A minibinder on the helical face of a plant MI domain protein

The surface this binder covers is a stretch of helices and connecting loops near the start of the target chain, where methionines and other hydrophobic residues lie among serines and charged side chains. The target is an MI domain-containing protein from flowering plants (Mesangiospermae), and the sequence may represent just one domain. The binder has 94 residues and three helices. All structures and binding outcomes here come from computation, and none from experiment.

Target sequence: MNGKMAGIMFESVLSSLEDAVNDAPKAPEFLGRIFAKVVMEDMAPLRDIGRLLCEGGEEPGCLRESGLAADVLGNIFETIKLERGDTVLDEIRASSNLPLQDFRPLHPIKSKLDAFF

Starting binder: DRERDIFERLRELFEDLHDYLYRFRRERNGRRRRVKRFRREIRRKITKVRNFDEEEEENEGDRRIRRKYSRAIRELFRLLFIFLQLVEDVERRR

Predicted structure:
């Protein structure tokens, strides 16, 4: 399977995340842990995952607007910090060029990402 | 090369996660049966995703196969999230 199919996998998961939360409220935490392992094992760059989170959902941008994108991304950062430490997290964040402000929801919704602004 | 390694490692991640979830097999009464049933379903879904991935490699560009792959992925993750929630509920009571 090539990188194109991995992207399809991630897009498929993200397109149904809003529904999944209804059945499993911690789905963003679990997905964040999974994506963190993908990043830490160098299976996909954080930049690509961040883009999919920002643009993703049932419709483009739904995850960003609902705060789920921020929640997942925050869980990615938290997991990397816990498993590899602040230095590794800082290196991964620096290389990703993620504009964290783009993940801030329109309304003041608390998320795991708040700790990393 | 790296792309092939990524998918194989994702498959390994799902299997490792399956093994992790299996550690909570000691449940009393209905919970033990429910955990065991979820374990079997997760294993079945992982196999299904693997089969569609192999089929996609053989039929690159076939939209029907790609749609089957996408659906299988969504079903696997939905079930996985529900099971993870169940496991954490059990752990919290301990």
């Amino acid at each position: 399977m090539n990188g194109k199919m991995a992207g399809i996998m991630f897009e498929s998961v993200l397109s149904s995340l809003e529904d999944a939360v209804n059945d499993a409220p911690k789905a963003p935490e679990f997905l964040g842990r999974i994506f963190a392992k993908v990043v830490m094992e160098d299976m996909a760059p954080l930049r690509d995952i961040g883009r999919l989170l920002c643009e993703g959902g049932e419709e483009p941008g739904c995850l960003r607007e609902s705060g789920l994108a921020a929640d997942v991304l925050g869980n990615i950062f938290e997991t990397i910090k816990l498993e590899r430490g602040d230095t590794v997290l800082d290196e991964i964040r620096a290389s990703s060029n993620l504009p964290l402000q783009d993940f801030r929801p329109l309304h003041p919704i608390k998320s795991k990402l708040d700790a990393f602004f | 090369d790296r792309e092939r390694d990524i998918f194989e490692r994702l498959r390994e991640l799902f299997e490792d996660l399956h093994d992790y979830l299996y550690r909570f097999r000691r449940e009393r009464n209905g919970r033990r049966r429910r955990v065991k049933r979820f374990r079997r379903e997760i294993r079945r879904k992982i196999t299904k995703v693997r089969n569609f991935d192999e089929e996609e490699e053989e039929n690159e560009g076939d939209r029907r196969i790609r749609r089957k792959y996408s659906r299988a992925i969504r079903e696997l993750f939905r079930l996985l999230f529900i099971f993870l929630q169940l496991v954490e509920d059990v752990e919290r009571r301990r």

At the start, the binder's third helix supplies most of the contacts, running from target I8 past V13 and D23 to K26 and F30. The binder's first helix and opening loop lie against target M1, M9, I34, E41 and M43. Each design is made from the running best, initially the starting binder, and compared with it. Mutations always refer to the binder.

The first design carries L80Y, and predicted affinity falls. Binder L80, in the third helix, only grazes target I34, and with tyrosine the model finds no reliable binding arrangement. A larger ring with a hydroxyl may fit poorly here, though so slight a contact explains little.

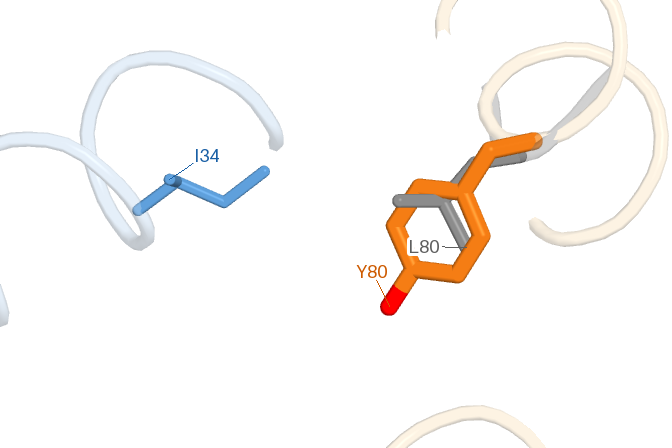
L80Y is shown near target I34, with the old side chain gray, the new one orange and target residues blue, as in all the close-ups. The close-ups each come from a single predicted structure, whose polar contacts are dashed; the discussion ignores those that don't recur across predictions.

R66M also underperforms in silico. Binder R66, in the third helix, rests against target I8, close to the like charge of target K4. Methionine would remove that repulsion and keep a long, greasy chain, yet the binder's placement becomes uncertain. The arginine may contribute something its contacts do not reveal.

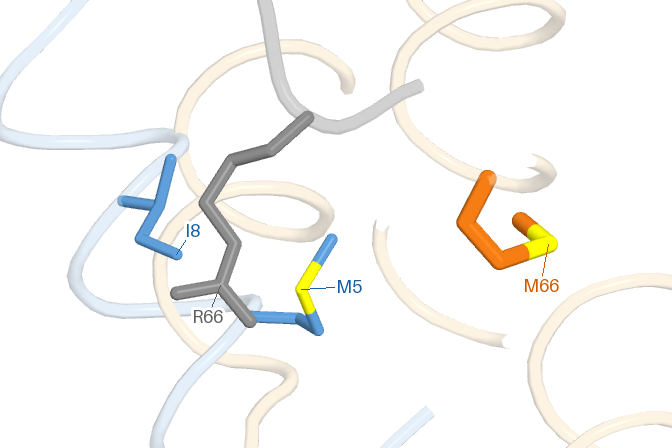
R66M is laid onto the earlier design's pose, beside target M5 and I8.

With I6F/Y69A/E88D, the binder is less likely to bind, by the model. In the running best, binder I6 touches target M43, binder Y69 covers target M5, I8 and M9, and binder E88 forms salt bridges with target K26 and R33. No dependable complex emerges for the variant. Alanine removes a broad ring, aspartate shortens the reach of a charge and phenylalanine adds bulk; any of these could be responsible.

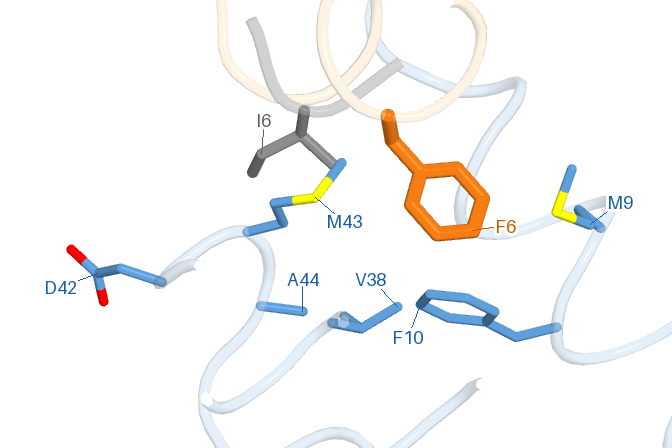
I6F is shown among target residues including M9, F10, V38 and M43.

R66F lowers predicted affinity. An aromatic ring might seem a good partner for target I8, but the model cannot place this variant with confidence. Since methionine also loses ground, hydrophobicity alone appears unable to replace the binder's arginine.

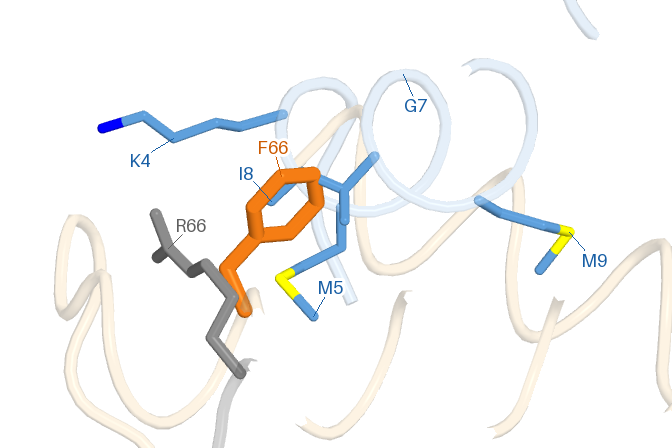
R66F is laid onto the earlier design's pose, near target K4, M5 and I8.

N29G/S70Q/R92E outperforms the starting binder in silico and becomes the running best. Binder S70 hydrogen-bonds to target S12; the longer glutamine gives up that bond but lies against both target I8 and S12. Near the end of the third helix, R92 has no lasting partner, whereas E92 forms a salt bridge with target K26. Binder position 29, in a loop, makes no regular contact either way. Elsewhere, binder E3 loses its packing with target G3, and binder R78 with target D19. An added acid beside a lysine is a plausible benefit, but the three mutations are not tested separately.

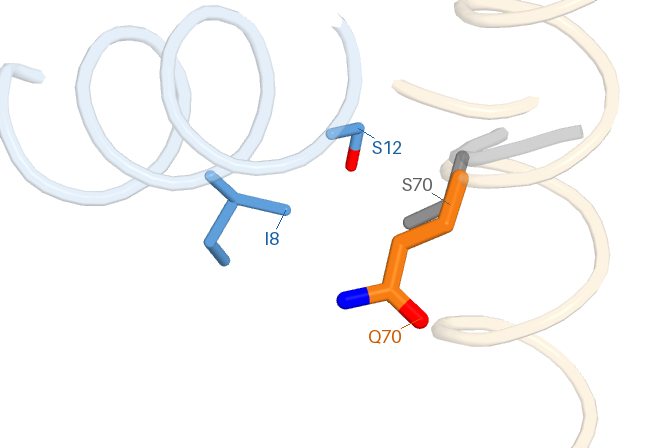
S70Q is shown with target I8 and S12.

Predicted affinity falls sharply with L10N/E88Q, and no trustworthy pose remains. Glutamine keeps the shape of binder E88 but lacks the charge that pairs with target K26 and R33. Binder L10 has no persistent target contact in the running best, although asparagine, a poor helix former, could unsettle the first helix. Either mutation may account for the loss.

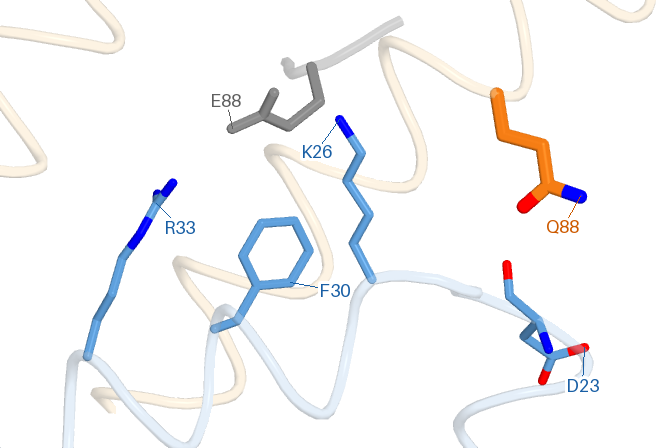
E88Q is laid onto the earlier design's pose, with target D23, K26, F30 and R33.

I6S/E60D leaves predicted affinity about level, so it is not carried forward. Binder I6 now nestles against target M9, F10 and M43, while serine only brushes M43. Binder position 60, in a loop, stays clear of the target with either acid. The hydrophobic contacts of I6 therefore seem dispensable in this setting.

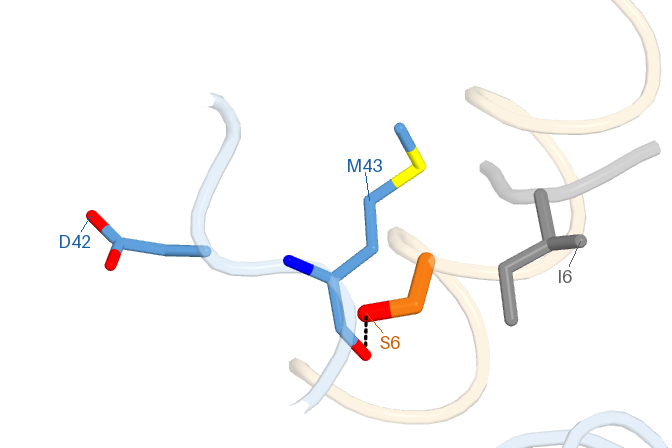
I6S is shown near target D42 and M43, with the old binder laid onto the new pose.

E3A/E56L performs much like the running best in silico and is also set aside. Binder E3 touches target M1, M5 and A6 and hydrogen-bonds to the backbone of A6; alanine makes only glancing contact with target M5 and M9. In the second helix, L56 meets target M5 just as E56 does. Binder R78 regains target D19, while binder F81 loses target A20. These changes may be minor, or may cancel.

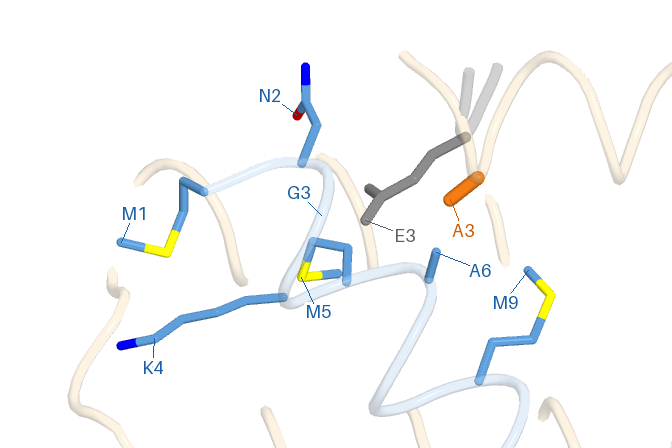
E3A is shown beside the start of the target chain, including M1, M5, A6 and M9.

With R74Q, the binder is about as likely to bind, by the model, and the running best stands. Binder R74 lies across target S12 and S16. Glutamine keeps both contacts and adds hydrogen bonds to target S15 and the backbone of S12, while binder Q70 loses target I8 and binder R78 regains target D19. The new bonds bring no net gain, perhaps because such polar groups bond equally well to water.

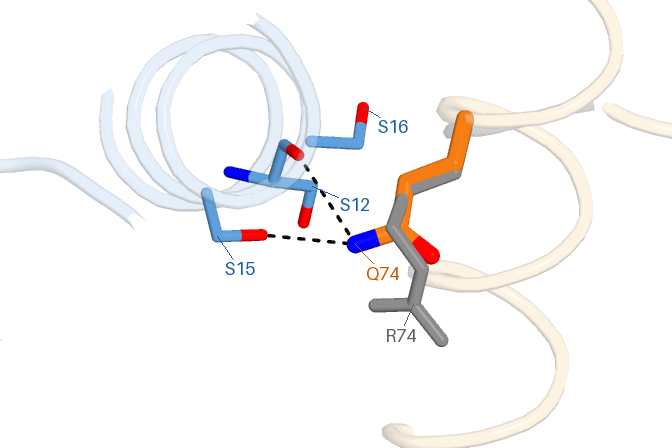
R74Q is shown with target S12, S15 and S16.

R2Q/R78K underperforms in silico. Binder R2 touches target M43 and hydrogen-bonds to its backbone, and glutamine does neither. Binder R78 lies against target A20 and forms a salt bridge with target D23, whereas lysine only skims target D19 and D23. Binder Q70 also loses target S12, and binder I82 loses target D23. Arginine's broad, flat charged group may suit this acidic patch better than lysine's compact tip, though the two mutations confound each other.

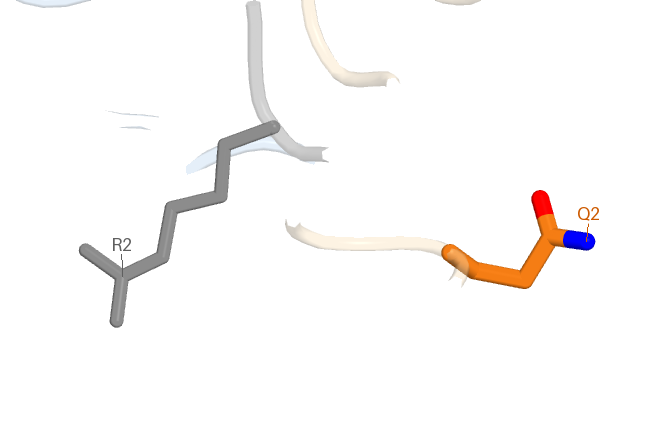
R2Q is shown with the old binder laid onto the new pose, and no target residue is close enough to be drawn.

R66Y/R78V brings a large fall in predicted affinity, and the model no longer settles on a pose. Tyrosine is another uncharged replacement for binder R66 beside target I8. Valine at position 78 cannot form the salt bridge with target D23, and its branched side chain is less suited to a helix. The result agrees with earlier losses involving these arginines, without dividing the blame.

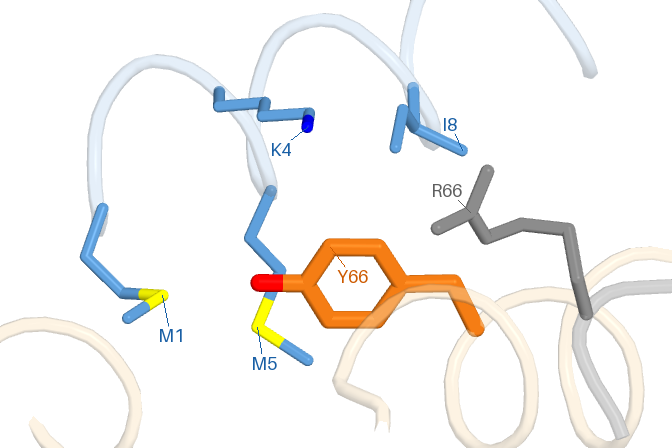
R66Y is shown near target M1, K4, M5 and I8.

R74K/F77M/L84V is far less likely to bind, by the model, and its position on the target is unresolved. All three mutations lie in the third helix, where R74 meets target S12 and S16, F77 meets target V13 and I34, and L84 meets target F30. Since position 74 tolerates glutamine, suspicion leans toward the lost ring at 77 or the shorter side chain at 84, although lysine is not cleared.

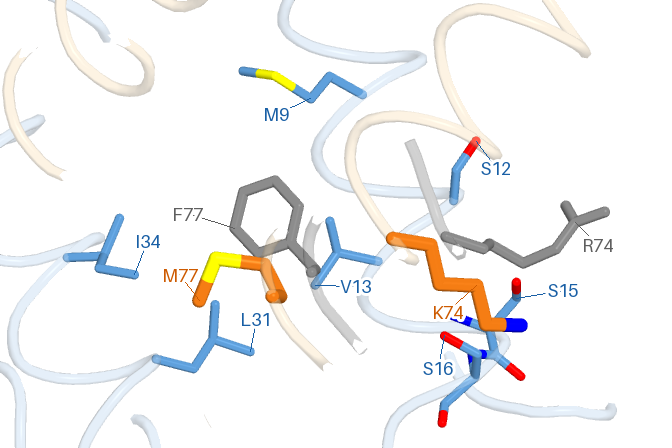
F77M and R74K are laid onto the earlier design's pose, with target residues including S12, V13, S16 and I34.

For L84Y/Q85E, predicted affinity falls, again without a credible pose. Binder Q85 lies along the target loop of A24, P25 and K26 and hydrogen-bonds to the K26 backbone. Glutamate cannot donate a hydrogen bond as an amide can, and it brings a charge toward the region of target D23. Tyrosine at 84 may also be too bulky beside target F30.

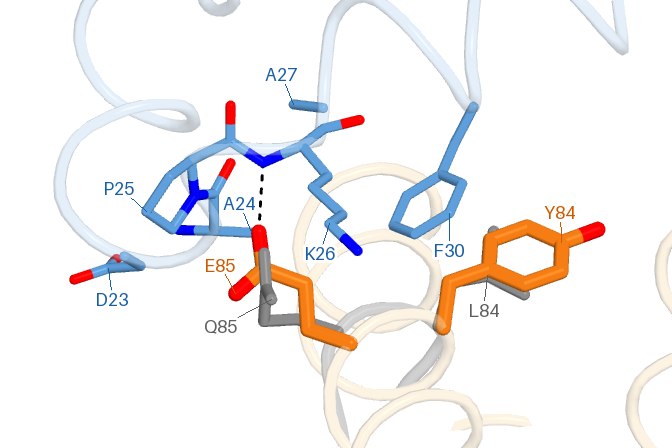
Q85E and L84Y are shown with target D23 through A27 and F30.

Predicted affinity rises sharply with R9M/I73T, which becomes the running best. Binder R9, in the first helix, forms a salt bridge with target E41 and touches target M43. The methionine keeps M43 and adds target K37, whose long hydrocarbon stem can partner a nonpolar side chain. Target E41 now pairs with binder R4 instead. Binder T73 contacts target M9 and S12, as isoleucine does. Binder L10 also gains target I34 and binder Y69 hydrogen-bonds to the backbone of target M5, while binder R2 leaves target M43. This suggests that the binder seats itself better overall, but neither mutation can claim the gain alone.

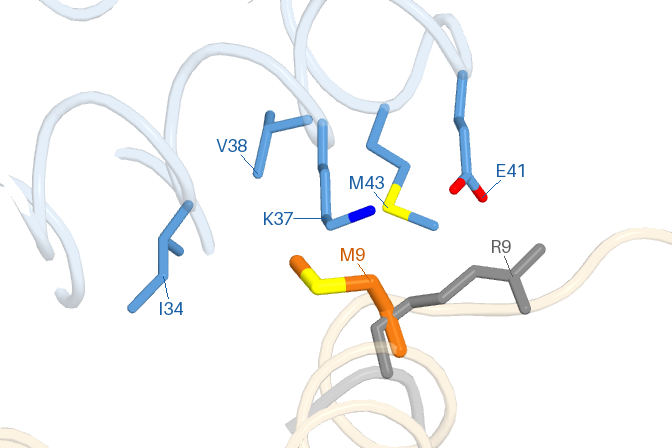
R9M is shown with target I34, K37, V38, E41 and M43.

Q85K/E92M underperforms in silico by a wide margin. Binder K85 loses glutamine's hydrogen bond to the backbone of target K26 and makes only faint contact with target D23, A24 and F30. Methionine at 92 abandons the salt bridge with K26. Along the same helix, R78, F81 and I82 lose contacts with target D19, V13 and D23, respectively, though F77 gains target L31. Adding a positive charge and removing a negative one near a target lysine probably loosens this end of the interface.

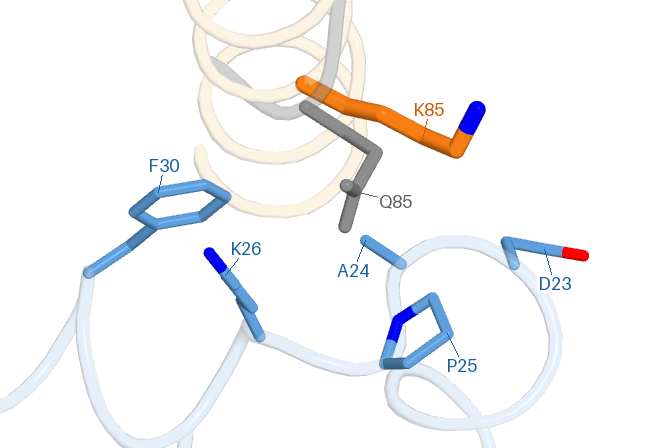
Q85K is shown with target D23, A24, P25, K26 and F30.

L84M makes the binder more likely to bind, by the model, and is carried forward. Leucine and methionine both rest against target F30, so a change of partners does not explain the gain. Methionine's flexible, unbranched chain and polarizable sulfur may fit the ring more closely. That would be consistent with the losses in designs containing short valine or rigid tyrosine here, though both came with other mutations.

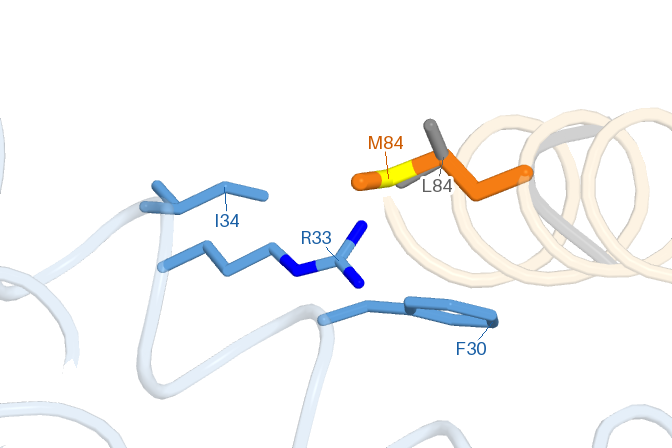
L84M is shown with target F30, R33 and I34.

R2T leaves predicted affinity essentially unchanged and is not kept. Binder R2 no longer has a lasting target contact in the running best, and threonine makes none, so there seems to be little at stake.

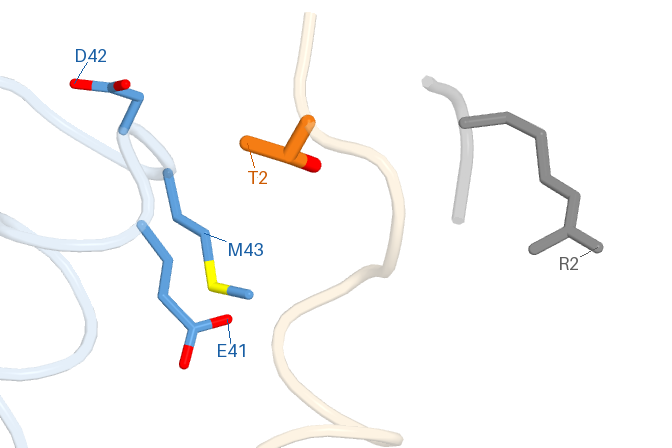
R2T is shown near target E41, D42 and M43, with the old binder laid onto the new pose.

R44E roughly matches the running best in silico and does not replace it. Binder position 44, in the second helix, has no regular contact with the target as either residue, which probably explains why reversing its charge matters so little.

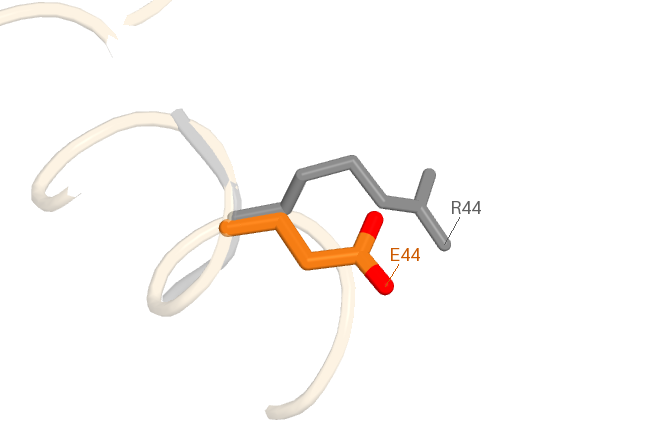
R44E is shown with no target residue close enough to be drawn.

The best design overall carries R9M/N29G/S70Q/I73T/L84M/R92E. It far outperforms the starting binder in silico, and its interface is modelled with confidence.

Final binder: DRERDIFEMLRELFEDLHDYLYRFRRERGGRRRRVKRFRREIRRKITKVRNFDEEEEENEGDRRIRRKYQRATRELFRLLFIFMQLVEDVEERR

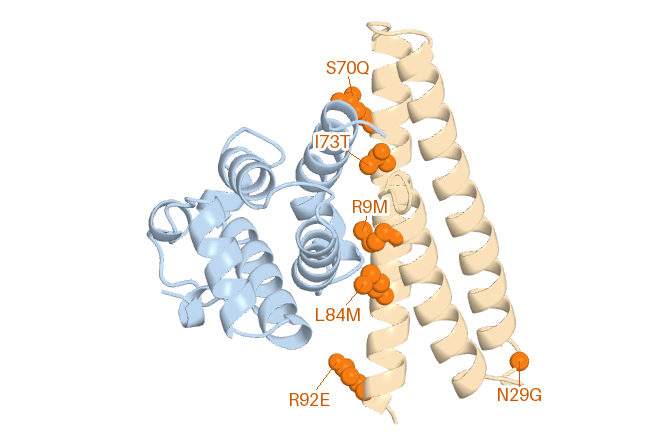
The whole final complex is shown with the target pale blue, the binder pale orange and the side chains that differ from the start as orange spheres.

The predictions favor a binder whose third helix lays hydrophobic side chains along this target: Y69 over target M5, I8 and M9, F77 and F81 over target V13, F30, L31 and I34, and a flexible methionine at 84 against target F30. Polar residues flank this core, with binder R78 facing target D19 and D23, the amide of Q85 at the target K26 backbone, and acids at 88 and 92 reaching target K26, with E88 also reaching R33. The favored design also has binder Q70 and T73 beside target S12, binder M9 against target K37 and M43, and binder R4 paired with target E41. Much of this rests on modelled contacts and combined mutations; only the gain from L84M is isolated.

The predictions argue against hydrophobic replacements for binder R66, despite the nearby like charge, and against tyrosine at 80. Less directly, they discourage shortening or neutralizing E88, replacing R78, charging position 85 and removing the rings at 69 and 77. Binder positions 2, 3, 6, 44, 56, 60 and 74 each accept at least one substitution with little predicted effect, so the model allows the most freedom there.